The target is a bacterial quercetin 2,3-dioxygenase, an enzyme that cleaves the flavonol quercetin. The binding site lies along two exposed β-strand edges and includes the largely hydrophobic surface between them.

Target sequence: MSPGQGFGTHGHRDMEIFSYVLDGALEHKDSMGTGSVIRPGDVQMMSAGTGVEHSEFNHSAQDPVHFLQIWIVPAERGAAPRYQQVHVDDADKRGRLRLIIAPEGRDGTLAVRQDARVYAGLFDGEESAELDVGPERHVYVHVARGSLCVNGERLSEGDGARIRNAGSLRFDQGEGAEVLVFDLRPRELPTL

The starting design is a 64-residue minibinder: MIEIIRNDPPDYDTVLDGQRVRVRRLPQGRRVTFVSDDDDDDDDDALLRIYHNTLPNPDEEVKL

Predicted starting complex, target first:
Amino acid sequence: MSPGQGFGTHGHRDMEIFSYVLDGALEHKDSMGTGSVIRPGDVQMMSAGTGVEHSEFNHSAQDPVHFLQIWIVPAERGAAPRYQQVHVDDADKRGRLRLIIAPEGRDGTLAVRQDARVYAGLFDGEESAELDVGPERHVYVHVARGSLCVNGERLSEGDGARIRNAGSLRFDQGEGAEVLVFDLRPRELPTL
Amino acid sequence: MIEIIRNDPPDYDTVLDGQRVRVRRLPQGRRVTFVSDDDDDDDDDALLRIYHNTLPNPDEEVKL
């Protein structure tokens, strides 16, 4: 996203909105009084709940920002709005899949109001990791930058993999790879 | 079972285990949306949406 670009104040309801910055900085301001800058290694979530207004811009006047924004439908509507942010060092993601988002939330993770787990990982050279996945889980792997192999399939920036009924996923042969893994429930609408 | 979703250009839909993925190109990035395959076009019910290197346009996202 180009310097100074973004969207002015707008509203959301009943959505879990997660931001992950790869390079540069993303600026956030909201109607809860939160003002923050999200930088590489920061994991940020805005739970819109009953309603939140926010603005989002590239924080830099000179440099582009490279990022993901992820929307997850909550299991419950009408919950209170909430903001969460945590910093995760690259060392915690190097050659592994680091849990960054989970339903319970823990030290170093953000809580999401859905049966979803999100992992982040960095892979280069000989680095490798395995993730065991449950038989009924809907898993999506998204390559945010670089390239790597997932169970022998080469993926590059912007590529992904949908996975069903795999017992284990192997991540290896990374070349500047940054990857997100979404371990999701089967598609069902939340009980309202 | 593994289905690869390439970053290659045309918009497309695919279905696996009753879940549709919609891949759409946006001005500076892309959107990947996970919805049911019952031909419901309401992306607001999608369990997961991923915006890669772009922000959702409030005017466009509200209409779907």

The binder's first strand pairs with target Gly160, Arg162 and Arg164. Its fifth strand, from Leu47 to Leu55, runs alongside the target segment from Phe67 to Val73 and directs binder Leu48 and Ile50 toward target Tyr140 and Phe182. All structures and binding effects described here are inferred by computation, not measured. Each design is made from, and compared with, the best one so far, called the template.

The first design combines Asn7Tyr and Arg49Tyr, and its predicted affinity is lower. In the template, binder Asn7 forms hydrogen bonds with target Glu157 and Asp159, while binder Arg49 pairs with the backbone of target Trp71 and lies against that residue. The variant cannot be placed reliably on the target, and the effects of the two tyrosines cannot be separated.

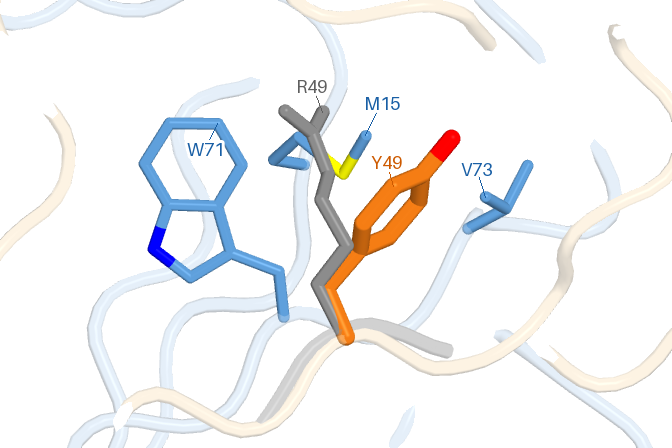
Arg49Tyr is shown with target Met15, Trp71 and Val73, the old side chain in gray, the new one in orange and the target residues in blue. The close-ups each come from a single predicted structure, whose polar contacts are dashed; only those that persist from model to model count as bonds in the text.

Phe34Asp is expected to reduce affinity. Binder Phe34, in the fourth strand, has no persistent contact with the target, yet the aspartate variant lacks a dependable bound model. Replacing an aromatic ring with a charge may disturb the binder's own fold.

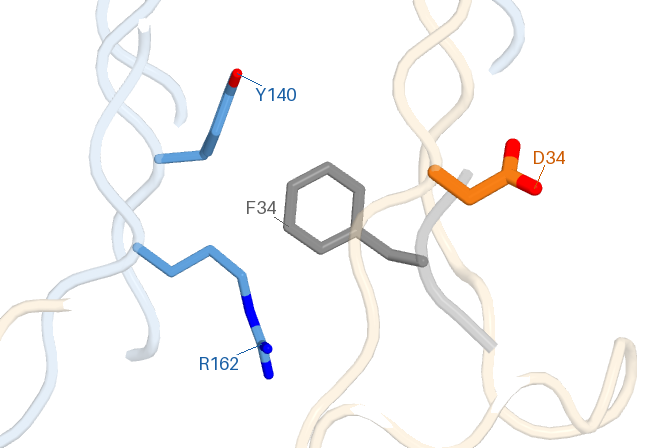
Phe34Asp is shown with target Tyr140 and Arg162.

With Ile4Met and Leu48Tyr together, predicted affinity is lower. Binder Ile4 rests against target Glu153 and Leu155, and binder Leu48 sits among target Tyr140, Phe182 and Leu184. The variant's binding mode is uncertain. A bulky ring with a hydroxyl may fit poorly in the hydrophobic space that leucine fills, although the methionine could also be responsible.

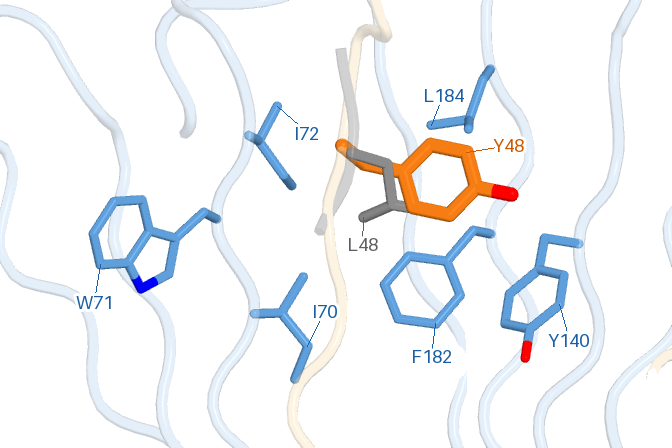
Leu48Tyr appears among target Ile70, Ile72, Tyr140, Phe182 and Leu184.

The combination of Thr33Ile and His52Asp is expected to enhance affinity. In the binder's fourth strand, Thr33 has no lasting target contact, whereas Ile33 reaches target Tyr140. In the fifth, Asp52 keeps the histidine's contact with target Leu68 but, in this model, loses its contact with Ala144 and its hydrogen bonds to His66 and His142. Binder Gln19 also gains a hydrogen bond to target His138. Added nonpolar packing on the tyrosine is a plausible benefit, but neither substitution is tested alone. Both are carried forward in the new template.

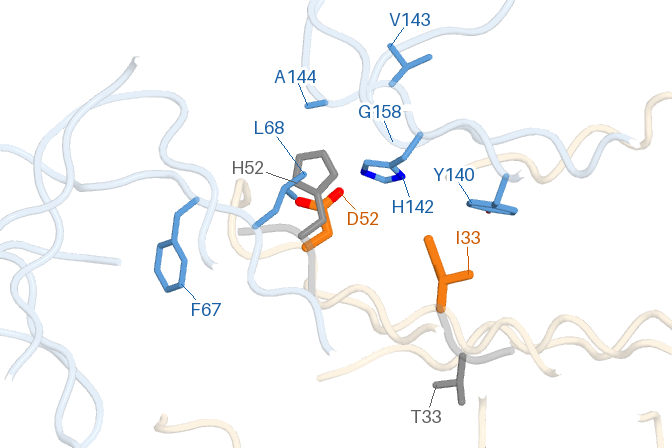
Thr33Ile and His52Asp are shown with target Leu68, Tyr140, His142 and Ala144.

Pairing Leu16Gly with Arg49Leu gives a much lower predicted affinity. Binder Leu16, in the second strand, lies against target Arg162, and binder Arg49 against target Trp71. No reliable complex emerges for the variant. Glycine removes a packing side chain and may loosen the strand, while leucine removes a charge, and this design cannot distinguish those effects.

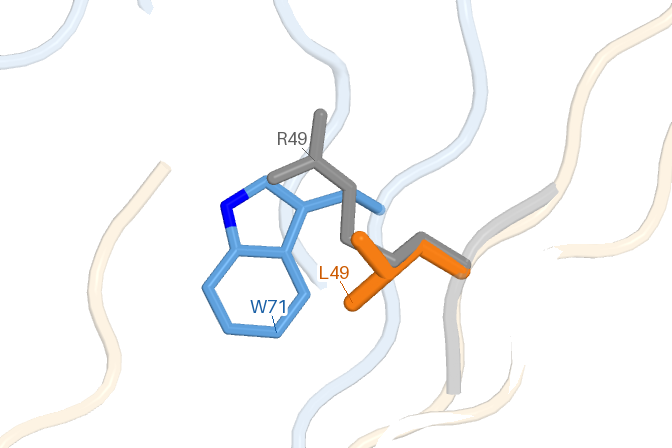
Arg49Leu is shown beside target Trp71.

For Arg49Gln, predicted affinity is lower. The glutamine retains both the backbone pairing and the packing with target Trp71, so the local contacts do not explain the loss. Arginine's long, positively charged side chain may suit the indole ring better than a neutral amide does.

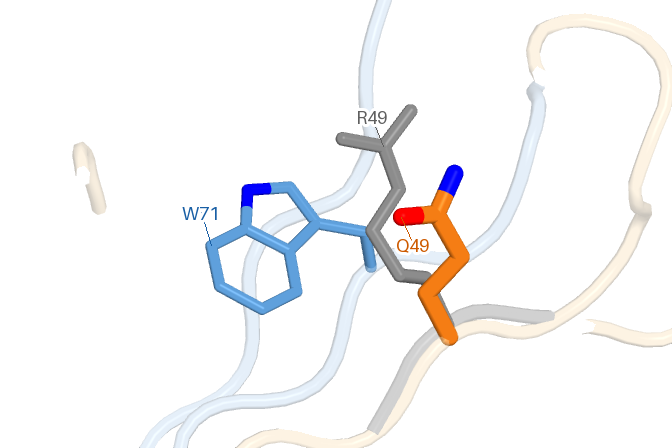
Arg49Gln appears next to target Trp71.

Thr14Tyr, in the binder's second strand, is expected to reduce affinity. The threonine only grazes target Arg162, and the larger tyrosine finds no stable partner on the target. Elsewhere, binder Ile5 loses contact with target Tyr140 and binder Gln19 loses its backbone hydrogen bond to Arg162, although other contacts form. The cost may therefore be indirect.

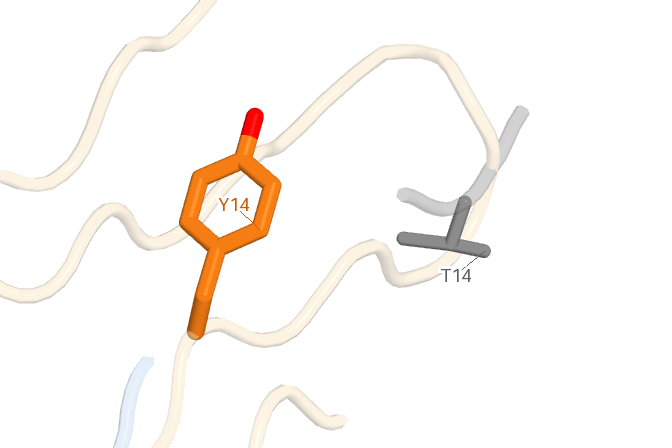
Thr14Tyr is shown with the old binder superimposed on the new pose and no target residue near enough to draw.

With Ile50Tyr, predicted affinity is far lower. Binder Ile50 sits in the middle of the fifth strand, surrounded by target Ile70, Tyr140, His142 and Phe182. The tyrosine variant yields no trustworthy bound structure. Its longer, rigid side chain probably crowds this pocket and could push the paired strands apart.

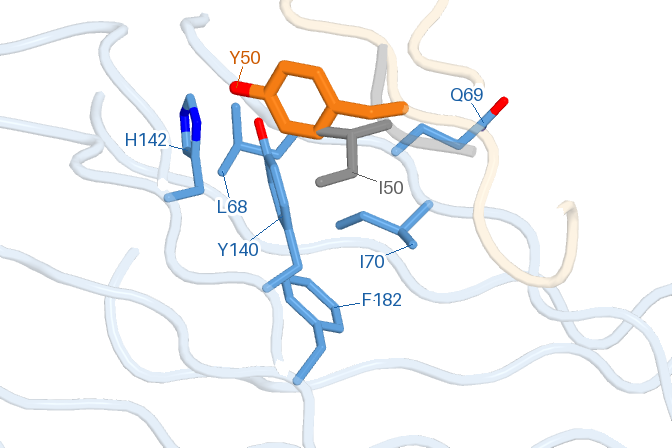
Ile50Tyr is shown among target Leu68, Ile70, Tyr140, His142 and Phe182.

Val21Gln lowers predicted affinity. Binder Val21, in the third strand, leans on target Arg162, whereas the glutamine has no consistent target contact. Contacts also shift around the binder's first strand. A compact, β-branched side chain probably supports the sheet and meets the arginine better than a flexible polar one.

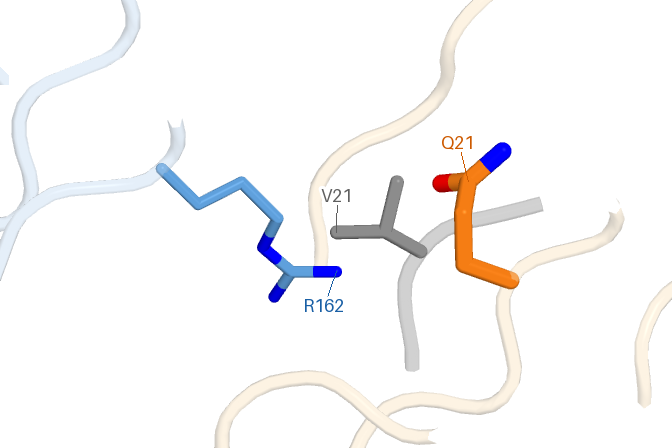
Val21Gln is shown near target Arg162, with the old binder superimposed on the new pose.

The Leu16Gln substitution is expected to reduce affinity. Binder Leu16 rests on target Arg162, while the glutamine only brushes that residue and target Arg164. As at position 21, a nonpolar side chain seems the better partner, perhaps because it covers the hydrocarbon part of the arginine.

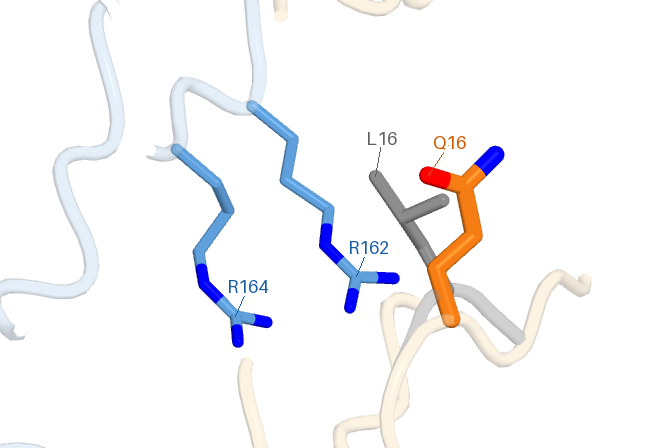
Leu16Gln appears with target Arg162 and Arg164.

When Arg49Leu is made alone, predicted affinity is much lower. The template's arginine pairs with and lies against target Trp71, but the leucine variant is too uncertainly placed for its contacts to be read. This substitution thus suffices for a large loss without Leu16Gly, whose own effect remains unknown. Leucine cannot offer the indole a cation–π interaction, and it also lacks the polarity that glutamine retains, which may explain its greater cost.

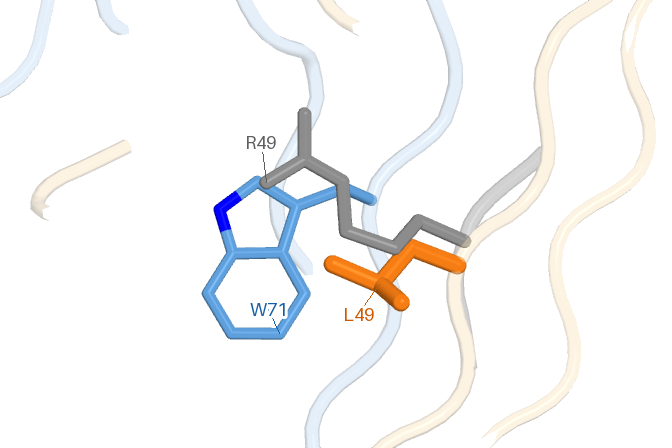
The single substitution Arg49Leu is shown with target Trp71.

Asn53Ala is expected to enhance affinity greatly. Binder Asn53, in the fifth strand, meets target Phe67 through backbone pairing alone, while the alanine keeps that pairing and also packs against the phenylalanine. A small methyl group probably settles beside this aromatic residue more readily than an amide that must shed water. Farther away, binder Thr14 and Asp17 gain backbone hydrogen bonds to target Arg162 and Arg164, respectively, and a few other contacts lapse, so part of the benefit may come from a wider adjustment of the interface. Ala53 joins Ile33 and Asp52 in the template.

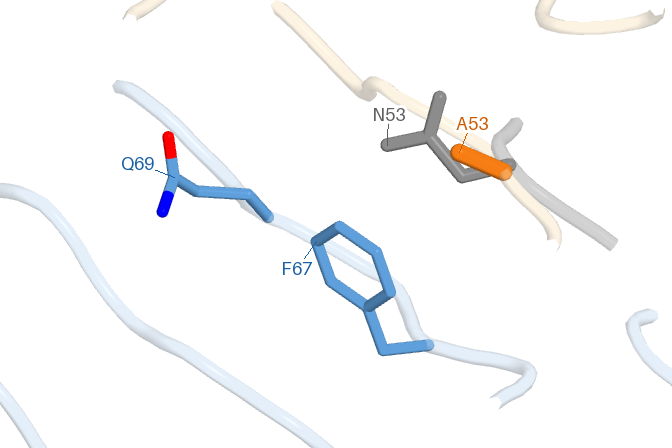
Asn53Ala is shown with target Phe67 and Gln69.

Leu55Phe gives a lower predicted affinity. At the end of the fifth strand, binder Leu55 nestles among target Phe57, Val65 and Phe67. The phenylalanine preserves the backbone hydrogen bonds with target Asn58 and Val65 but loses all of that packing. Shape appears to matter here as well as hydrophobicity, with a flat ring failing to fit where the branched leucine does.

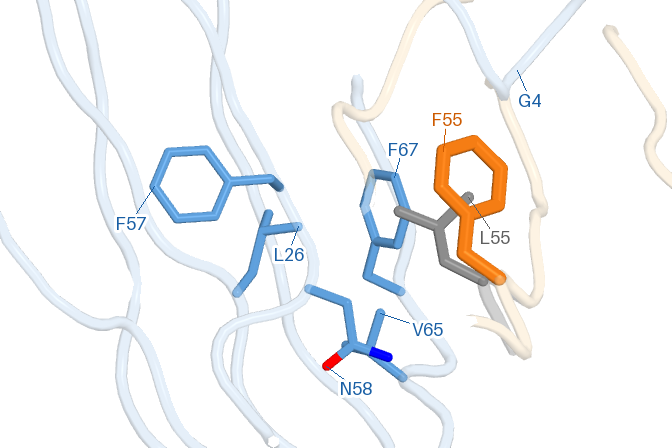
Leu55Phe appears with target Phe57, Asn58, Val65 and Phe67.

Together, Gln19Met and Asp44Glu leave predicted affinity essentially unchanged. In the binder's third strand, Met19 keeps the glutamine's packing with target His138 and Arg162 and extends it to Val139 and Arg164, but the backbone hydrogen bond to Arg162 disappears. At binder loop position 44, either acid makes only marginal contact with target Met15. Gains and losses may offset each other, and neither substitution is retained.

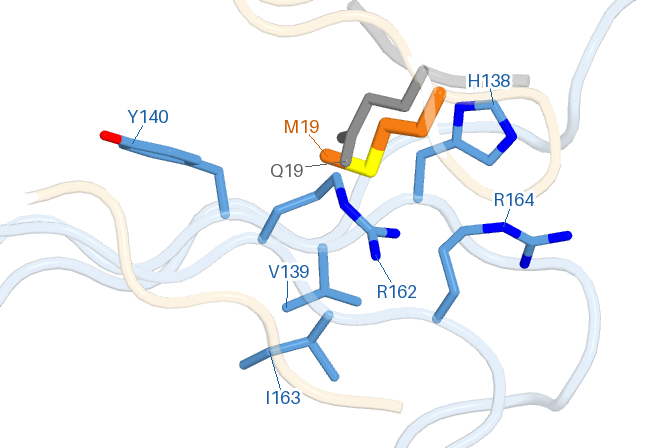
Gln19Met is shown with target His138, Val139, Arg162 and Arg164.

A design carrying Leu47Gln and Arg49Ile has a lower predicted affinity. Binder Gln47 keeps the leucine's backbone pairing with target Val73 and its contact with Leu184, but exchanges packing against target Gln114 and Arg185 for a hydrogen bond to the Arg185 backbone. Binder Ile49 still pairs with and touches target Trp71. Reduced packing at position 47 and the missing charge at position 49 are both plausible causes, and this design does not separate them.

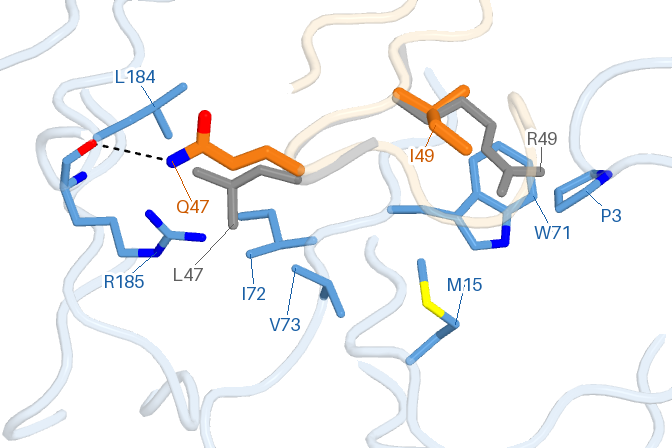
Leu47Gln and Arg49Ile are shown with target Trp71, Val73, Leu184 and Arg185.

Asp44Ile is expected to reduce affinity sharply. Binder Asp44 only skims target Met15, and the isoleucine has no lasting target contact, so local interactions do not account for so large a change. At a distance, binder Thr14, Leu16 and Asp17 lose contacts with target Arg162 and Arg164. A hydrophobic, β-branched residue in this acidic loop may alter its conformation and the way the binder sits.

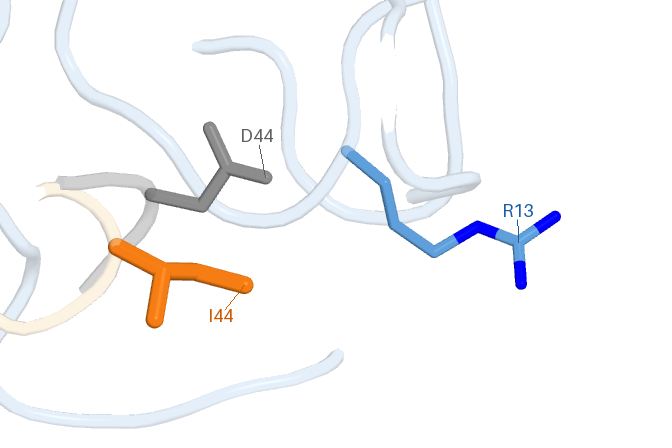
Asp44Ile appears with target Arg13.

The best design overall carries Thr33Ile, His52Asp and Asn53Ala. Its predicted affinity is far higher than that of the starting design, and its interface is modelled with confidence.

Final sequence: MIEIIRNDPPDYDTVLDGQRVRVRRLPQGRRVIFVSDDDDDDDDDALLRIYDATLPNPDEEVKL

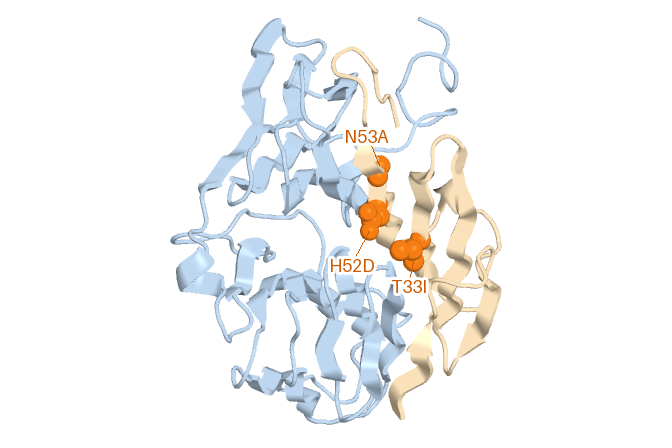
The whole final complex is shown with the target in pale blue, the binder in pale orange and the side chains changed by Thr33Ile, His52Asp and Asn53Ala as orange spheres.

The predictions favor a binder that pairs with both strand edges of the target and fills the surface between them with aliphatic side chains of suitable size. In the binder's fifth strand, these are Leu47, Leu48 and Ile50 against the region of target Ile70, Tyr140, Phe182 and Leu184, followed by a small Ala53 and a branched Leu55 at target Phe67. Binder Ile33 on target Tyr140 is favored together with Asp52, which in the final model hydrogen-bonds to target His66 and His142. Along the other edge, binder Ile2 and Ile4 supply packing, binder Glu3 and Arg6 form salt bridges with target Arg162 and Asp159, and the nonpolar binder residues Leu16 and Val21 cover Arg162.

The predictions also favor keeping arginine at binder position 49 beside target Trp71, an acid at loop position 44 and phenylalanine at position 34, although the last two make little or no target contact. They argue against aromatic replacements at binder positions 14, 50 and 55, and possibly 48, against glutamine at positions 16 and 21, and against removing the charge at position 44 or 49.